# Mutations in a nanobody modelled against a bacterial acylphosphatase

A lone histidine, set in a helix beside strands of mixed nonpolar and charged residues, marks the site on a bacterial acylphosphatase that this nanobody is designed to bind. Every structure and binding outcome here is computed, and none comes from an experiment.

Target: MNQTNIIGVKVLILGKVQGVGYRQWTVRKARELGLKGWVRNLSNGHVEATFEGEKNIIEQMIKSCHTGPSNARVTEVIVKTKTPDFLEGFEIKFDG

Starting nanobody: DVQLVESGGGLVQPGGSLRLSCAASGDTDYIATMGWYRQAPGKQRELVATISDGGSTKYADSVKGRFTISRDNAKNTVYLQMNSLRPEDTAVYYCNAKFIRIFGPDKNYWGQGTLVTVSS

Numbering is sequential along each chain, rather than by an antibody scheme. Mutations are always in the nanobody, and each mutant is made from and compared with the incumbent, the best design so far.

1. Tyr30 to Phe in CDR1 is paired with Ile102 to Arg in CDR3. Tyr30 rests on target Lys10, Val11, Leu12 and Ile78 and hydrogen-bonds to Glu48. Ile102 contacts target Ile62, Val77 and Val79 and forms a backbone hydrogen bond with Val77. Introducing the pair is predicted to lower binding sharply. No reliable pose emerges, and the effects of losing a hydroxyl and adding a charge cannot be separated.

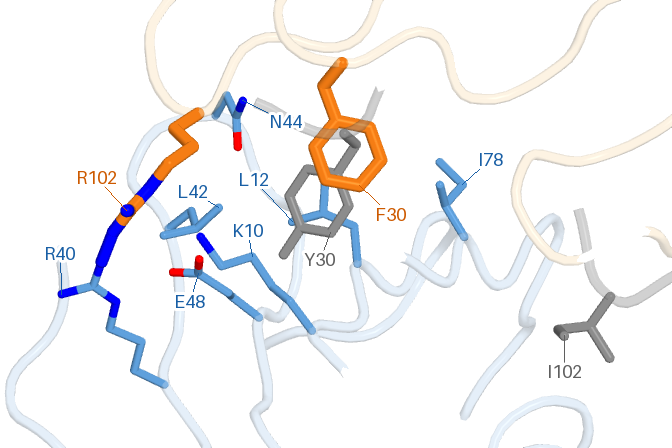
Tyr30 to Phe and Ile102 to Arg, with old side chains in gray, new ones in orange and target residues, including Lys10, Leu12, Glu48 and Ile78, in blue. Here and below, any dashes link polar atoms that lie close in one sampled model; the text follows the consensus of the predictions, so the two can differ.

2. Ile31 to Leu alters a CDR1 residue whose backbone hydrogen-bonds to target Lys80. Put simply, the mutant is expected to stick far less tightly. Its placement is uncertain. Since the original contact is through the backbone, the isoleucine side chain may serve to shape the loop.

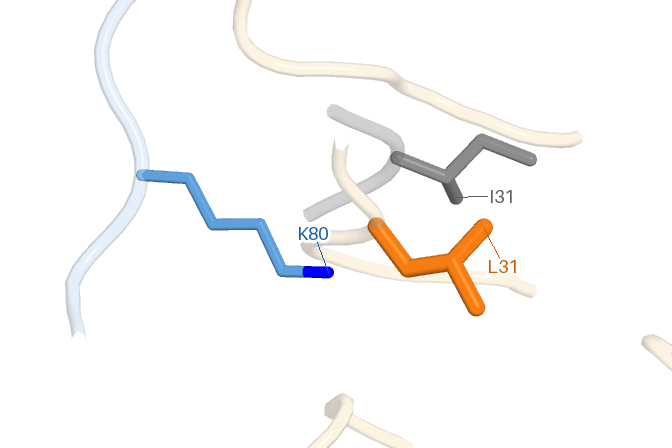
Ile31 to Leu, laid onto the incumbent's pose beside target Lys80.

3. Ile100 to Leu changes a CDR3 residue that lies against target Val79 and pairs with it backbone to backbone. The prediction flags a large possible affinity loss, with no dependable pose. Isoleucine branches at its beta carbon and favors extended conformations, so it may support this strand-like pairing better than leucine.

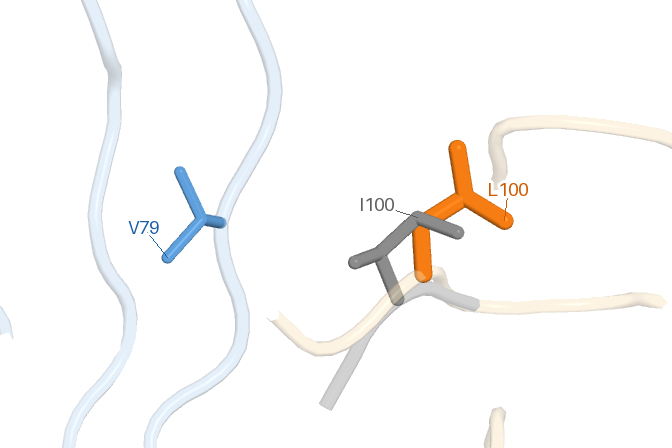
Ile100 to Leu beside target Val79.

4. Phe103 to Gly removes a CDR3 ring that leans on target Lys63 and His66. What this does to predicted binding is leave it about as it is, and the incumbent stays. Gly103 only grazes His66 and the pose shifts, so a rearrangement may offset the missing ring.

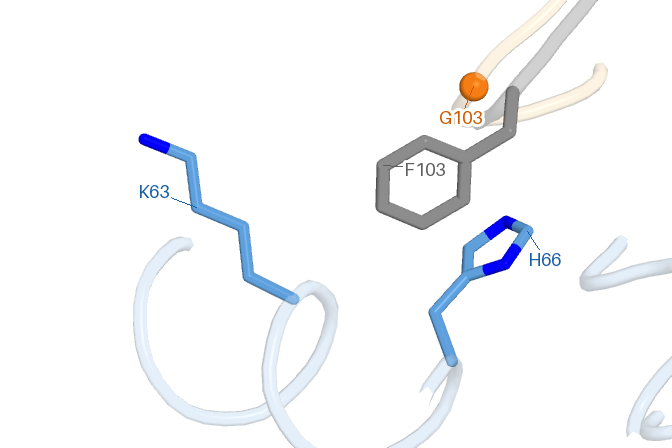
Phe103 to Gly with target Lys63 and His66.

5. Tyr30 to Asn replaces the ring that covers target Lys10, Val11, Leu12 and Ile78 and bonds to Glu48. The computed outcome is a steep decline in binding, without a settled pose. A short polar amide probably cannot cover this largely nonpolar patch.

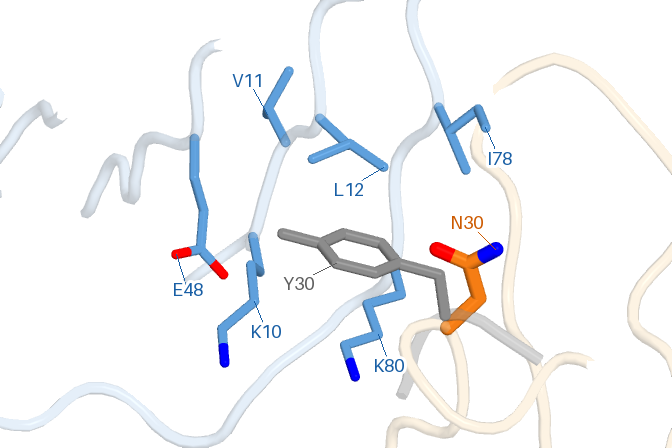
Tyr30 to Asn among target Lys10, Val11, Leu12, Glu48 and Ile78.

6. Tyr30 to Lys and Ile31 to Asn together alter the same ring and the neighbor whose backbone binds target Lys80. Introducing both is expected to reduce binding greatly. The complex cannot be modelled with confidence. A positive charge near target Lys10 or a change in loop shape could be responsible.

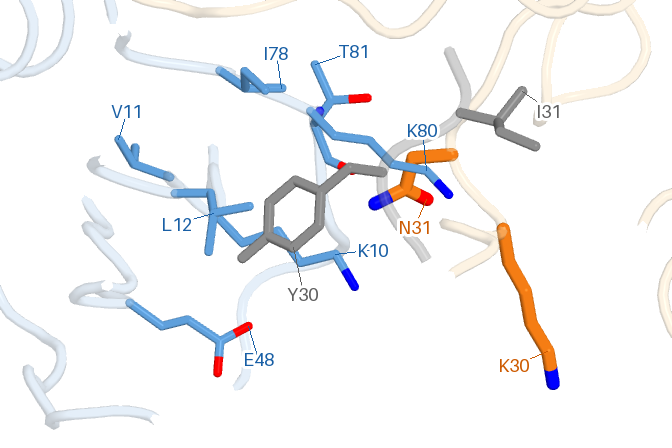
Tyr30 to Lys and Ile31 to Asn, laid onto the incumbent's pose near target Lys10, Leu12, Glu48 and Lys80.

7. Arg101 to Tyr and Phe103 to Ala both fall in CDR3. Arg101 lies along target Glu76 and forms a salt bridge with it, while Phe103 meets Lys63 and His66. In short, this mutant is predicted to hold on far less tightly, and its pose is unresolved. The tolerance of glycine at 103 casts suspicion on the tyrosine, although alanine need not behave like glycine.

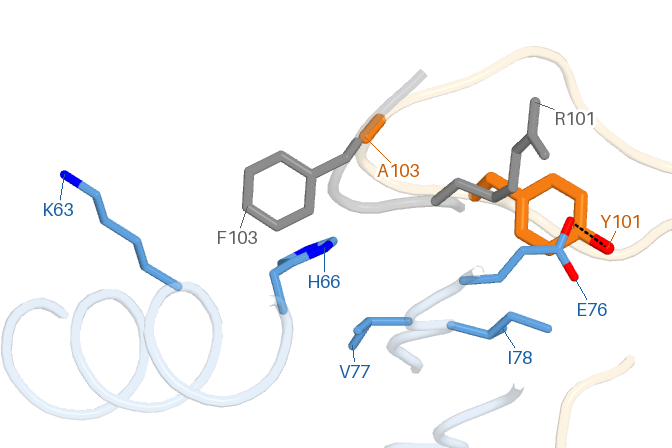
Arg101 to Tyr and Phe103 to Ala with target Lys63, His66, Glu76 and Ile78.

8. Phe103 to Ile accompanies Lys107 to Arg, also in CDR3. The ring contacts target Lys63 and His66, and the lysine forms a salt bridge with Glu76. The pair is flagged for a large predicted affinity loss and yields no trustworthy pose. Arginine keeps the charge, so the branched residue at 103 is the likelier cause, though it is not tested alone.

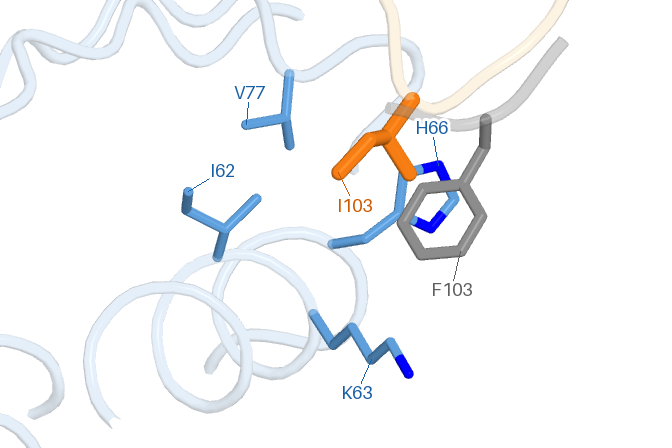
Phe103 to Ile near target Ile62, Lys63, His66 and Val77.

9. Tyr30 to Phe is combined with Lys107 to Arg. Tyr30 covers the patch around target Leu12 and hydrogen-bonds to Glu48, and Lys107 pairs with Glu76. What these mutations do to modelled binding is strengthen it, and the mutant becomes the incumbent. Phe30 keeps the same packing and now rests against Glu48, while Arg107 retains the salt bridge. The hydroxyl thus appears dispensable, but neither mutation can be credited alone. Both occur in earlier losing mutants, so their partners evidently matter.

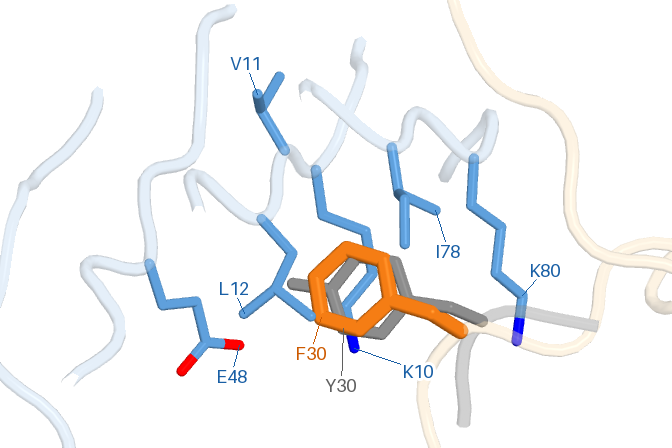
Tyr30 to Phe among target Lys10, Val11, Leu12, Glu48 and Ile78.

10. Phe99 to Met changes a CDR3 residue that sits against target Ile78. The predicted outcome is an improvement in binding, and Met99 is carried forward. The contact with Ile78 remains, and a flexible nonpolar chain may fit around it more easily than a rigid ring.

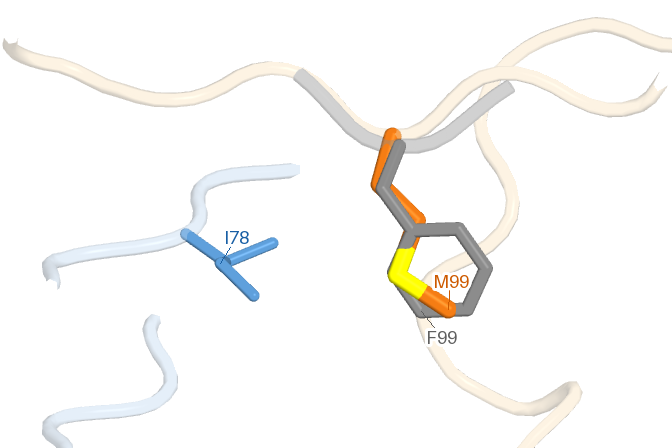
Phe99 to Met beside target Ile78.

11. Asp29 to Asn and Phe30 to Asn are made together in CDR1. In the incumbent, Asp29 forms a salt bridge with target Lys10, lies near the like-charged Glu48 and bonds to Lys80 through its backbone. Phe30 covers the patch around Leu12. Introducing the two amides is predicted to lower binding severely, leaving no credible pose. Losing the ring could suffice, as mutant 5 suggests, and the lost charge may add to it.

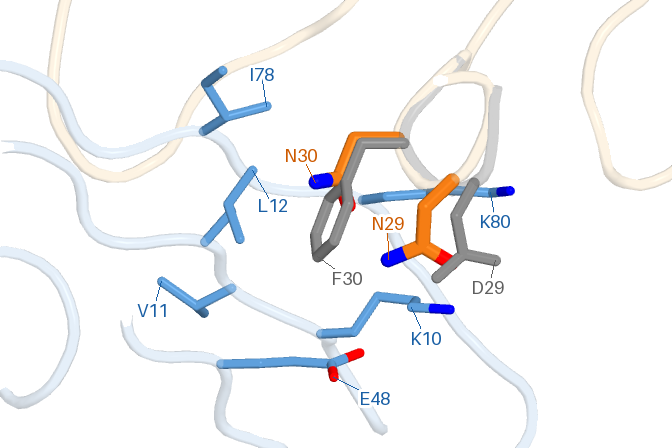
Asp29 to Asn and Phe30 to Asn, laid onto the incumbent's pose near target Lys10, Leu12, Glu48 and Lys80.

12. Ala32 to Ser adds a hydroxyl to a CDR1 residue with no consistent target contact. Put simply, the mutant is expected to stick much as before, and it is not adopted. Ser32 only brushes target Val79 and Lys80, probably too lightly to matter.

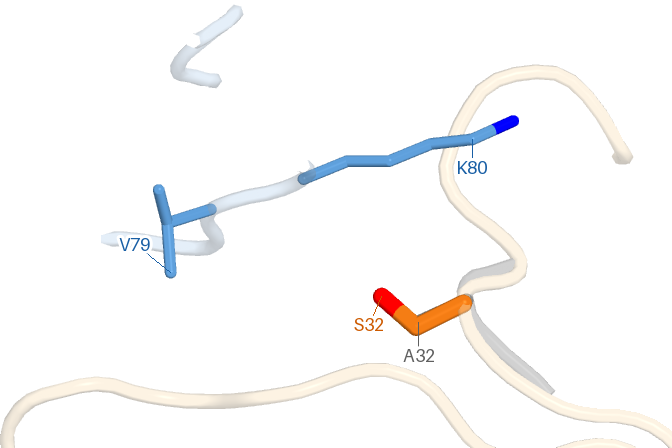
Ala32 to Ser near target Val79 and Lys80.

13. Phe103 to Met replaces a ring that now contacts target His66, Thr75 and Glu76. The calculation flags a large possible affinity loss. Met103 retains only His66. The lost packing may contribute, but contacts do not explain why glycine was tolerated here in an earlier incumbent.

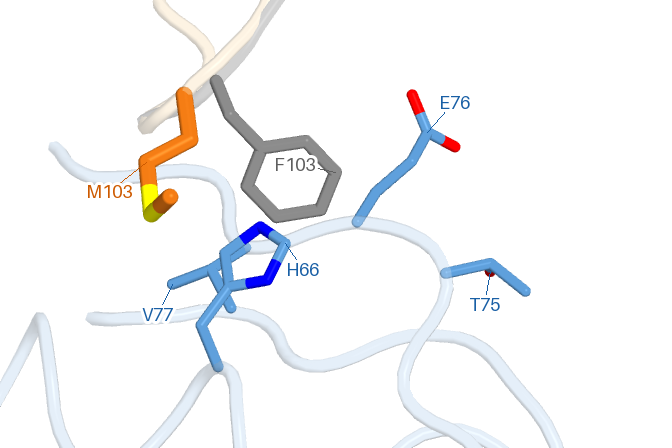
Phe103 to Met with target His66, Thr75, Glu76 and Val77.

14. Ile31 to Val shortens the residue whose backbone binds target Lys80. What this does to predicted binding is weaken it greatly. The hydrogen bond survives, so the contacts offer no explanation. Since leucine also fares badly, the exact shape of isoleucine may matter within the nanobody.

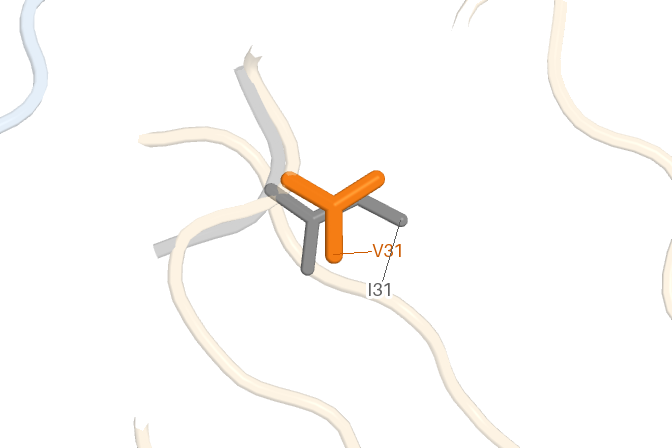
Ile31 to Val, with no target residue close enough to be drawn.

15. Thr33 to Ile in CDR1 is paired with Ile102 to Arg. Thr33 has no stable target contact, while Ile102 touches target Ile62, Val77 and Val79 and bonds to the Val77 backbone. The computed outcome is an improvement in binding, and both mutations are kept. Ile33 stays off the target. Arg102 preserves the backbone bond, lies against Ile62 and Val79, and adds a salt bridge to Glu59. Nanobody Phe103 gains contact with Ile62, while Ile100 loses its packing on Val79.

Arginine plausibly suits a nonpolar patch with an acid at its rim. However, it also appears in losing mutant 1, so the gain may depend on Ile33 or other accumulated mutations.

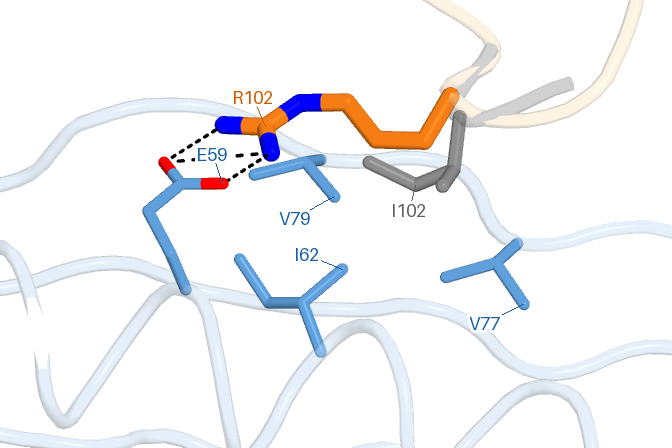
Ile102 to Arg with target Glu59, Ile62, Val77 and Val79.

16. Arg101 to Ser removes the side chain that lies along target Glu76 and pairs with its charge. Introducing serine is expected to lower binding drastically. No convincing pose is found, perhaps because serine is too short to replace the lost contacts with others.

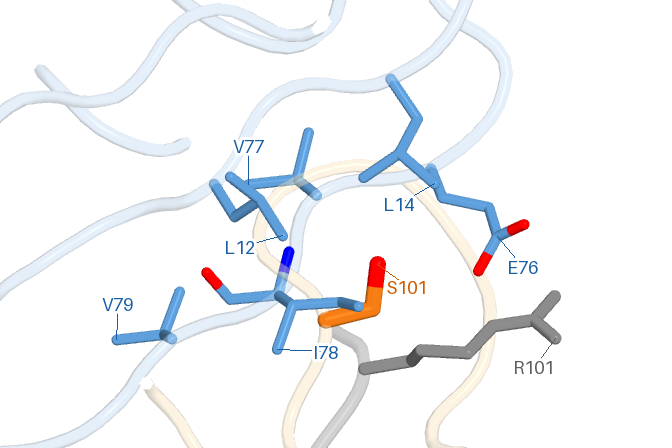
Arg101 to Ser, laid onto the incumbent's pose near target Glu76, Val77 and Ile78.

17. Arg101 to Asn replaces the same partner of target Glu76. Put simply, this mutant is predicted to stick more tightly, and it becomes the incumbent. Asn101 contacts Glu76 and Ile78 and hydrogen-bonds to the Val77 backbone. The salt bridge at 101 therefore appears replaceable, with the amide reaching a backbone partner that serine may miss.

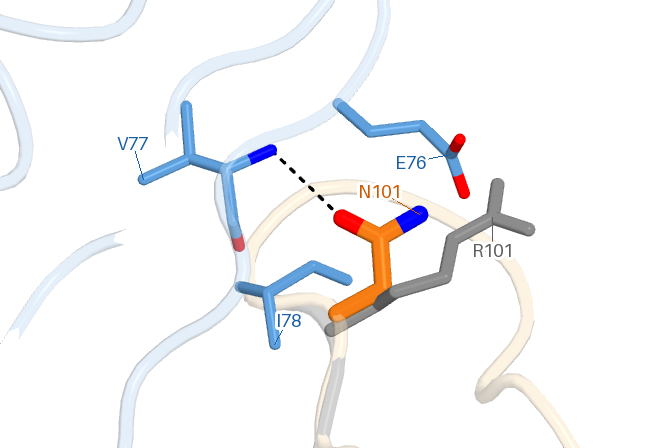
Arg101 to Asn with target Glu76, Val77 and Ile78.

Mutant 17 is the best design overall, with a confidently modelled interface and far better predicted binding than the start. It carries Tyr30 to Phe, Thr33 to Ile, Phe99 to Met, Arg101 to Asn, Ile102 to Arg and Lys107 to Arg.

Final nanobody: DVQLVESGGGLVQPGGSLRLSCAASGDTDFIAIMGWYRQAPGKQRELVATISDGGSTKYADSVKGRFTISRDNAKNTVYLQMNSLRPEDTAVYYCNAKMINRFGPDRNYWGQGTLVTVSS

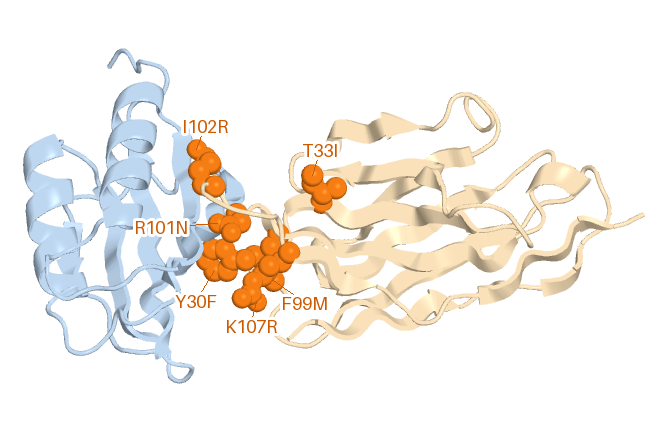
The final complex, with the target in pale blue, the nanobody in pale orange and side chains that differ from the start as orange spheres.

Against this target, the predictions favor a binder that follows the strand from Glu76 to Lys80. Nanobody positions 100 and 102 pair with the backbone of target Val79 and Val77, and an amide at 101 adds a bond to Val77. Target Lys80 engages the backbone at 29 and 31 and the charge of nanobody Asp53. The favored side chains are an aromatic ring at 30 over target Leu12 and its neighbors, methionine at 99 against Ile78, and phenylalanine at 103 near His66. Arginines at 102 and 107 meet target Glu59 and Glu76, although neither is tested alone.

The predictions disfavor short polar or charged replacements for the ring at 30, serine at 101 and methionine at 103. They also argue against exchanging Ile31 or Ile100 for similar nonpolar residues, however conservative the change looks.